# Designing a minibinder against a Gordonia ESX-1 secretion-associated protein

The target was an ESX-1 secretion-associated protein from Gordonia.

Target sequence: MSKFAYERSKWQHRVQVAQDAKKDLANLGQALDNLVGHNYFGIGCEEGTEVYTRLRDLVSAGVQRLSEYSAEASTLEATARSAESTLATADAESASQFRTPPR

Starting binder: MSLAERIHEVTERAEERRRRRGPEGAQLNAAEFLIEAIEAIRDHPDEDPAELLRAVDEVIEVYERLL

This is the structural model for those sequences.
């Protein structure tokens, strides 16, 4: 295995890790956004409305943070894909350079 | 199980996950905690509103600590 092939496999693994993280973040964001669909806490009650409002605000804050982290994961994925692509090109050039001449 | 006991249980699970997964899993762990904690509050709609608001305050504090 060439050193480029080994390094490529490391970057391919990092791409997979980033993709898995993004999937997990998306699933959690959807679950979180769906948790509080209506007011269970006493419609027409000031205190029940305050609980509901604070829970919706907390859901919104959580979804926002997951979105920010997902954007960070996307940046890491793009970096890993670029590194893997660079190594793939280098590996192909290296293999071509070392071909045995025709007999 | 009371709301306070449920929040304590959810908090303990999140702390165990934090110890097991380390800092790289903190964002996912905090989100899992938030889902479980909000679900617990939602599932206690007959609780005294003062206790519900106290639970929300605690959840916010724990969530920020987990991050």
């Amino acid at each position: 295995m060439s050193k480029f092939a080994y390094e490529r496999s490391k970057w391919q693994h990092r791409v997979q890790v980033a993709q898995d993280a993004k999937k997990d973040l998306a699933n959690l964001g959807q679950a979180l956004d769906n948790l509080v669909g209506h007011n269970y806490f006493g419609i027409g009650c000031e205190e029940g409305t305050e609980v509901y409002t604070r829970l919706r605000d907390l859901v919104s804050a959580g979804v926002q943070r997951l979105s920010e982290y997902s954007a960070e994961a996307s940046t890491l994925e793009a970096t890993a894909r670029s590194a893997e692509s660079t190594l793939a090109t280098a590996d192909a050039e290296s293999a071509s350079q070392f071909r045995t001449p025709p007999r | 199980m009371s709301l306070a006991e449920r929040i304590h249980e959810v908090t303990e699970r999140a702390e165990e996950r934090r110890r097991r997964r380390g800092p790289e899993g903190a964002q996912l762990n905090a989100a899992e905690f938030l889902i479980e904690a909000i679900e617990a509050i939602r599932d206690h709609p007959d609780e005294d509103p003062a206790e519900l608001l106290r639970a929300v305050d605690e959840v916010i504090e724990v969530y920020e600590r987990l991050l």

All structures and binding effects here were computed; none were measured.

## Helix 2 and the loop that follows it

What L34G did to predicted binding was weaken it sharply. In the starting binder, the first parent, L34 reached from helix 2 to the target's L32 and L58. With glycine, no reliable complex emerged. Glycine has no side chain to cover those leucines and also destabilizes helices, so both effects may have contributed.

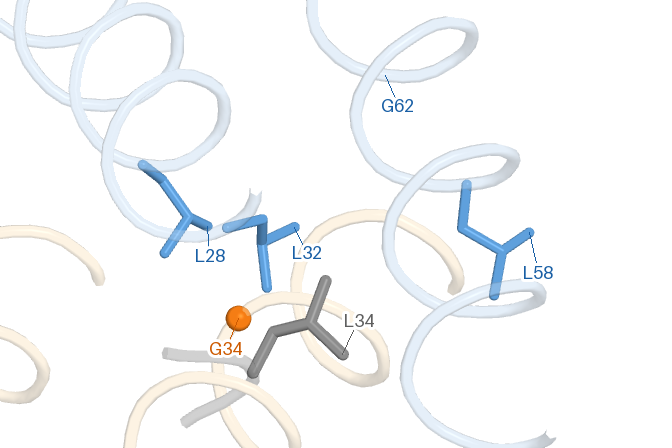
L34G near target L28, L32, L58 and G62, with the old side chain gray, the new one orange and target residues blue. Throughout, dashed lines are the polar contacts of just the one model drawn; only those that persist from model to model count as bonds in the text.

The next design made two swaps, L28E and I41K, and the predicted outcome was a steep decline. On helix 2, L28 had touched the target's D24 and L25, and I41 its F41 and L55. The binding position became uncertain. Both swaps put charge beside nonpolar groups, and the glutamate may also have been repelled by target D24.

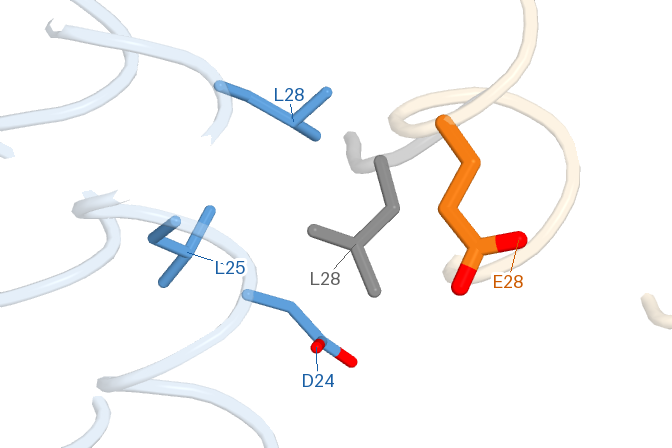
L28E laid onto the parent's pose, near target D24, L25 and L28.

For the binder carrying P45A, the modelled association was favored over the parent's, and this design became the new parent. Position 45, in the loop after helix 2, met the target's Y40 and F41 both before and after. The contacts don't explain the gain, though alanine's freer backbone may have helped the loop settle.

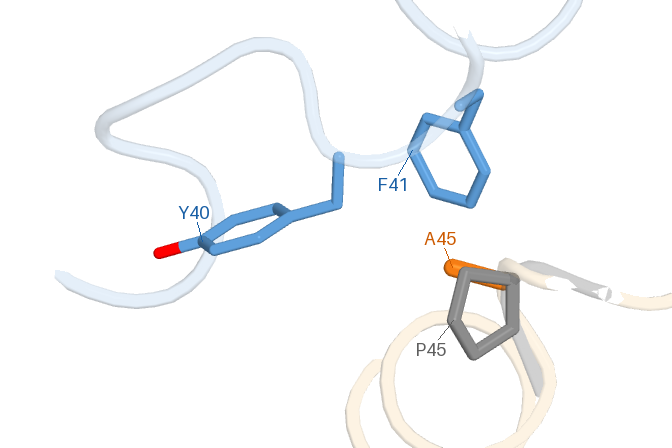
P45A beside target Y40 and F41.

Introducing A31S and L34F greatly lowered predicted affinity. The binder's A31 had rested against target L66, and L34 against target L32 and L58, but this design found no dependable fit. Serine adds a hydroxyl to a greasy contact, while phenylalanine may have been too bulky. Either could have been responsible.

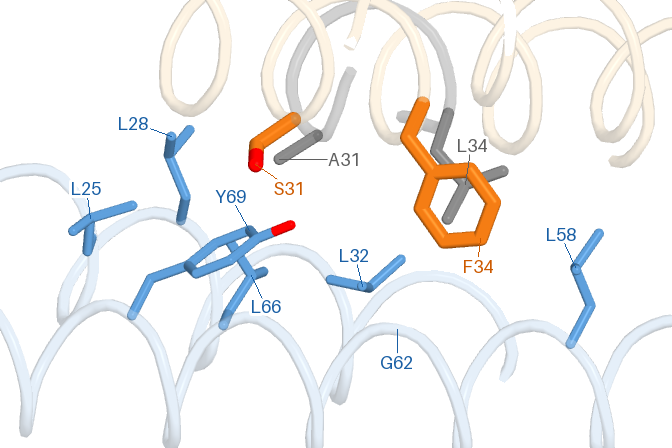
L34F and A31S, with target residues including L32, L58 and L66.

With L28E, R42A, A45D and Y63L adopted, the target was expected to be held far more weakly. In the parent, L28 touched target L25, A45 met target Y40 and F41, and Y63 on helix 3 lay against target R65. R42 on helix 2 touched target Y40 and hydrogen-bonded to the backbone of target L35. The new arrangement was unresolved. Alanine cannot make that bond, and acidic groups suit nonpolar neighbors poorly, but the effects could not be separated.

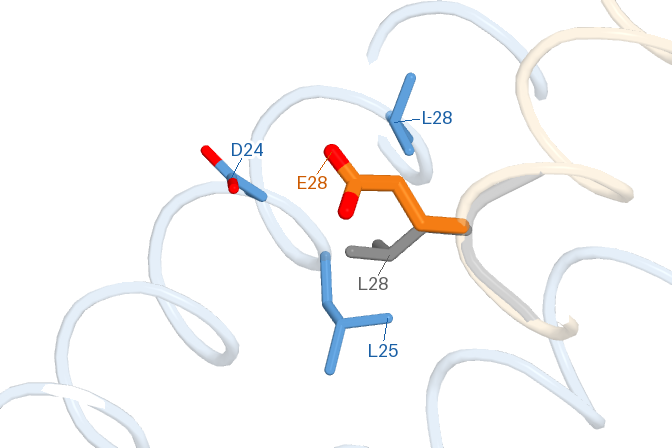
L28E overlaid on the parent's pose, with target D24, L25 and L28.

## Around the target's L32 and L35

What I35F did to predicted binding was leave it about as it was, so the parent stayed. On helix 2, I35 met the target's L28, L32 and L35. Phenylalanine kept these and added target A31, while the binder's L28 lost target L25. There seemed to be room for a ring here, but no net reward.

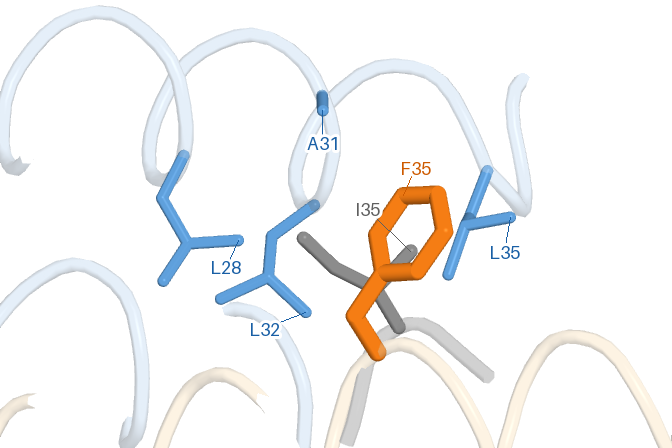
I35F among target L28, A31, L32 and L35.

Another design combined I38M, A45I, I60M and Y63N, and predicted binding fell heavily. I38 on helix 2 had touched target L35, and I60 on helix 3 target L58. A45 had met target Y40 and F41, and Y63 target R65. No trustworthy placement remained. Flexible methionines, a bulkier loop residue and the loss of an aromatic ring were all possible causes.

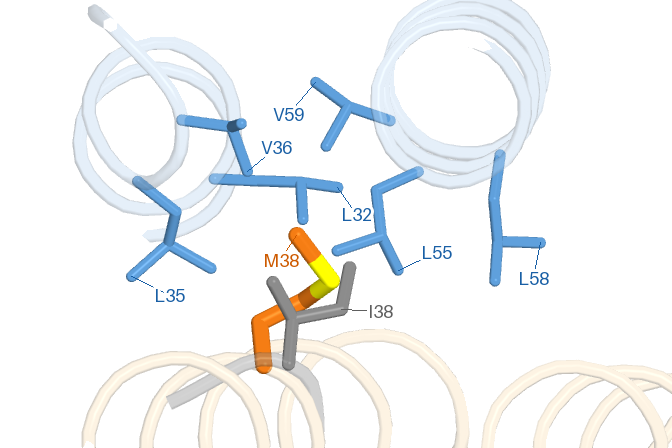
I38M laid onto the parent's pose, near target residues including L35, L55 and L58.

For the binder carrying L34I and I35E, the computed association was strongly disfavored relative to the parent's. L34 had covered target L32 and L58, and I35 target L28, L32 and L35. The model could not place this design with confidence. Burying glutamate among leucines is costly, making it the likelier cause, although isoleucine's different branching may also have mattered.

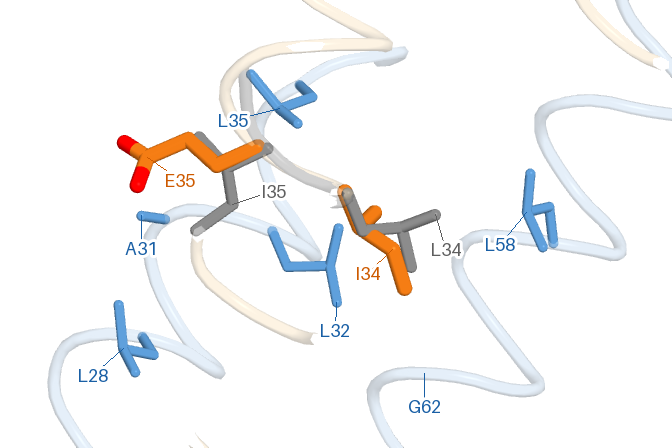
I35E and L34I overlaid on the parent's pose, with target residues including L28, L32, L35 and L58.

## Helix 3 and its neighbors on helix 2

Introducing A45P and L52K cut predicted affinity drastically. A45 had touched target Y40 and F41, and L52 on helix 3 target F41 and V51. No clear binding mode survived. Restoring proline undid the earlier gain, and lysine's long, charged side chain may have suited those nonpolar neighbors poorly.

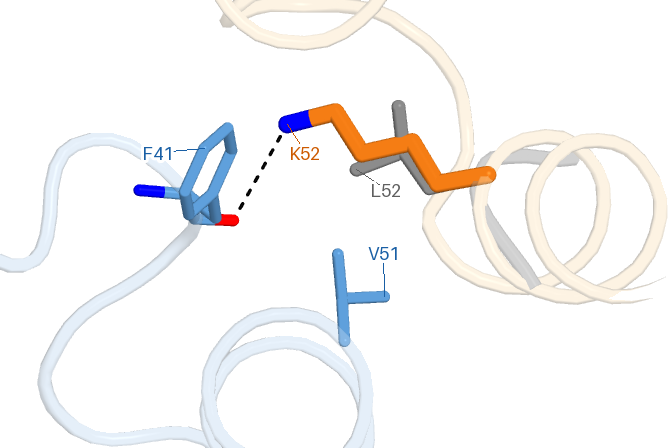
L52K beside target F41 and V51.

With Q27F in place, the target was predicted to be held more weakly. Position 27 on helix 2 touched target Y69 as either residue, but the binder's Y63 lost target R65. A rigid ring here may have nudged the binder, disturbing a contact on the next helix.

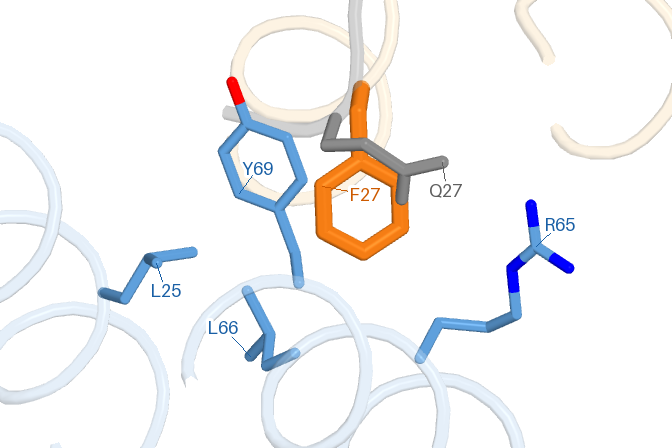
Q27F with target L25, R65, L66 and Y69.

What I35A did to modelled binding was weaken it. Where isoleucine had nestled among target L28, L32 and L35, alanine only grazed target L25 and L28. The binder's E24, in the loop before helix 2, also lost its backbone hydrogen bond to target Y69, while binder L28 and Y63 lost target L25 and R65, respectively. Since phenylalanine had been tolerated, this position appeared to need nonpolar bulk.

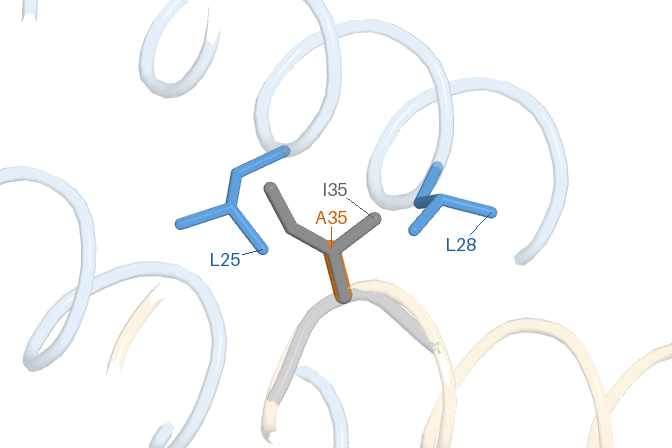
I35A near target L25 and L28, with the parent laid onto the new pose.

A single swap came next, L52I, and the predicted result was a large decline. Isoleucine still touched target F41 and V51. Elsewhere, though, the bond from binder E24 to target Y69 disappeared, binder L28 lost target L25, and binder I35 lost target L35. Isoleucine branches closer to the backbone than leucine, which may have shifted how the helices sat.

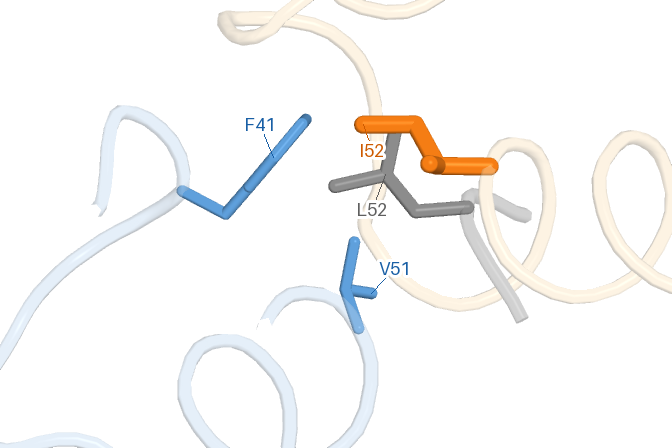
L52I against target F41 and V51.

For the binder carrying Y63F, the predicted association was far less favorable than the parent's. Tyrosine had lain against target R65, whereas phenylalanine met target G62, and binder E24 again lost its bond to target Y69. Only a hydroxyl was removed, so that group may have helped orient the ring.

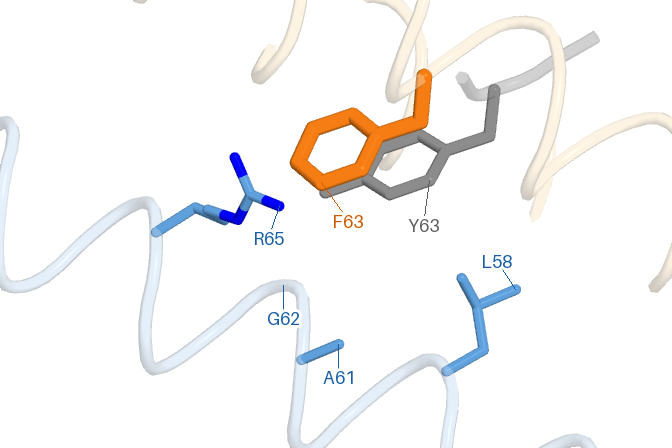
Y63F with target L58, A61, G62 and R65.

Introducing E24Q, P49K, L53F and Y63F lowered expected affinity severely. E24 had made the backbone bond to target Y69. On helix 3, P49 had touched target E47, L53 target E50 and V51, and Y63 target R65. The new complex was too uncertain to interpret. Lysine might have complemented the nearby glutamates, but Y63F had been very damaging alone, so little could be learned about the other swaps.

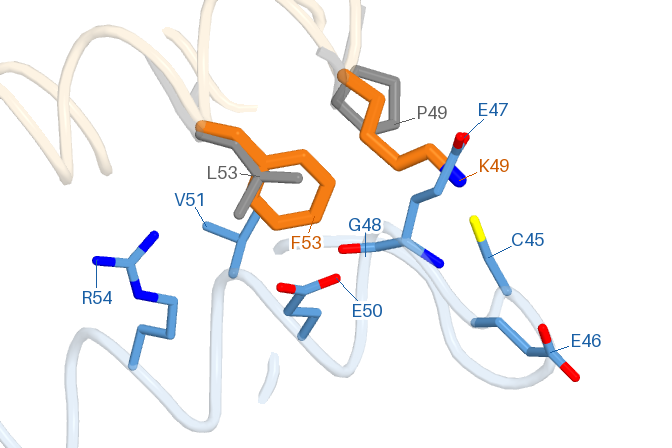
L53F and P49K laid onto the parent's pose, near target residues including E47, E50 and V51.

With I38F adopted, the modelled hold on the target was much weaker. Isoleucine had touched target L35, and with phenylalanine the binder had no convincing position. Unlike position 35, this site seemed too tight for a ring, consistent with the poor showing of the design containing the longer methionine.

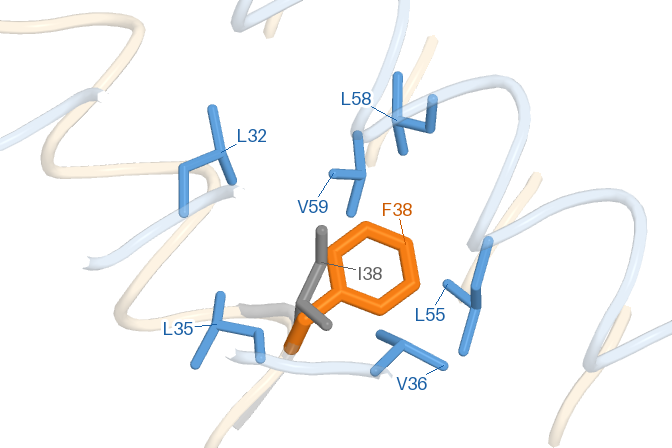
I38F overlaid on the parent's pose, with target residues including L35, L55, L58 and V59.

## Around the target's V51 and L55

What E39R and L52N together did to predicted binding was strengthen it, and both passed into the new parent. Position 39 on helix 2 kept touching target L35 despite the charge reversal. N52 kept target V51 but gave up target F41. The contacts don't explain the gain, and neither swap was tried alone. Asparagine branches at the same point as leucine, so shape may matter more here than greasiness, which would fit the isoleucine and lysine results.

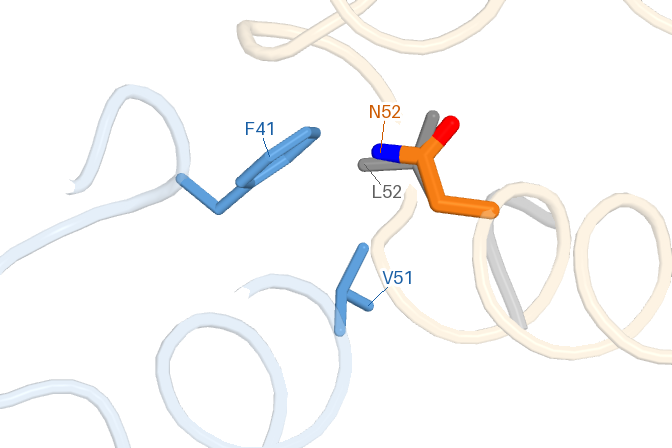
L52N near target F41 and V51.

The following design brought in R18A, L28P, I38V and V56I. The predicted outcome was an improvement, and it became the parent. Position 18 on helix 1 had no lasting target contact either way. L28 had touched target D24, L25 and L28, whereas proline only brushed target L28 and Y69, and binder E32 lost target L28. V38 kept target L35 and L55 and traded L58 for V59. On helix 3, I56 added target V51 to valine's R54 and L55. Trimming one side chain and enlarging another may have improved the fit, but no single swap could be credited.

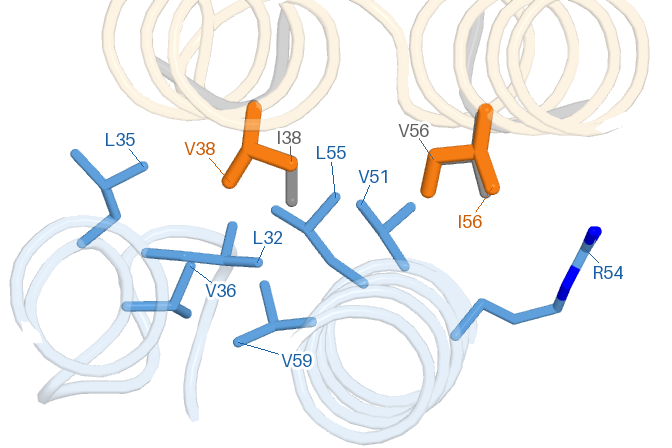
I38V and V56I among target residues including L35, V51, R54, L55 and V59.

For the binder carrying I35T, I41L, P49A and L53M, the computed association was heavily disfavored relative to the parent's. I35 had met target L28, L32 and L35, and I41 target F41 and L55. P49 had touched target E47, and L53 target E50 and V51. No credible pose was found. Threonine is smaller and more polar than isoleucine, so it was a plausible cause given I35A, though the others may have contributed.

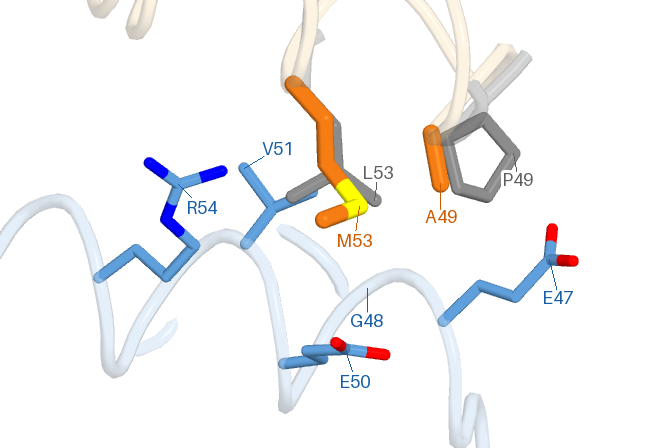
L53M and P49A laid onto the parent's pose, near target residues including E47, E50, V51 and R54.

## The interface as a whole

The best design carried R18A, L28P, I38V, E39R, P45A, L52N and V56I. It was predicted to bind far better than the starting binder, with a confidently modelled interface.

Final binder: MSLAERIHEVTERAEERARRRGPEGAQPNAAEFLIEAVRAIRDHADEDPAENLRAIDEVIEVYERLL

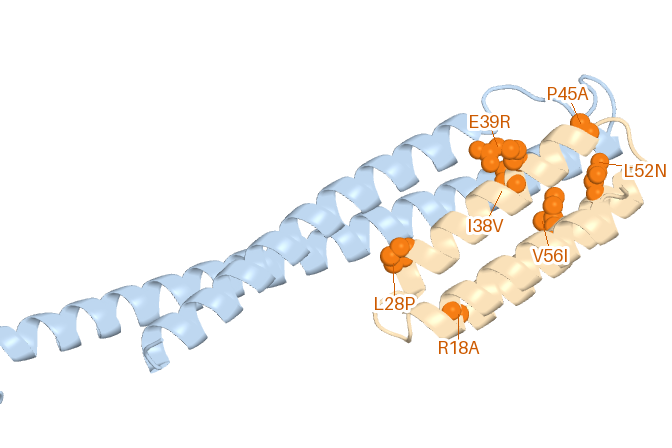
The final complex, with the target pale blue, the binder pale orange and side chains that differ from the start as orange spheres.

The predictions favored a well-fitted nonpolar face against the target's L28, L32, L35, L55 and L58. On the binder's helix 2, that meant leucine at 34, a substantial hydrophobic residue such as isoleucine or phenylalanine at 35, and compact valine or isoleucine at 38. Binder A31 and I41 extended this face, and L53, I56 and I60 continued it on helix 3.

Around the edges, the predictions preferred alanine to proline at binder position 45, glutamine to phenylalanine at 27, and tyrosine to phenylalanine at 63, although Y63 was not among the final contacts. Asparagine at 52 was favored in company with arginine at 39. The final model also kept hydrogen bonds from binder E24 to target Y69 and from binder R42 to the backbone of target L35, plus a salt bridge from binder D57 to target R54, though none was tested by its own swap.

The predictions argued against stripping the side chain at binder position 34 or 35, placing a ring at 38, or using isoleucine at 52. Designs that replaced nonpolar interface residues with charged ones also fared badly, though always with several swaps at once.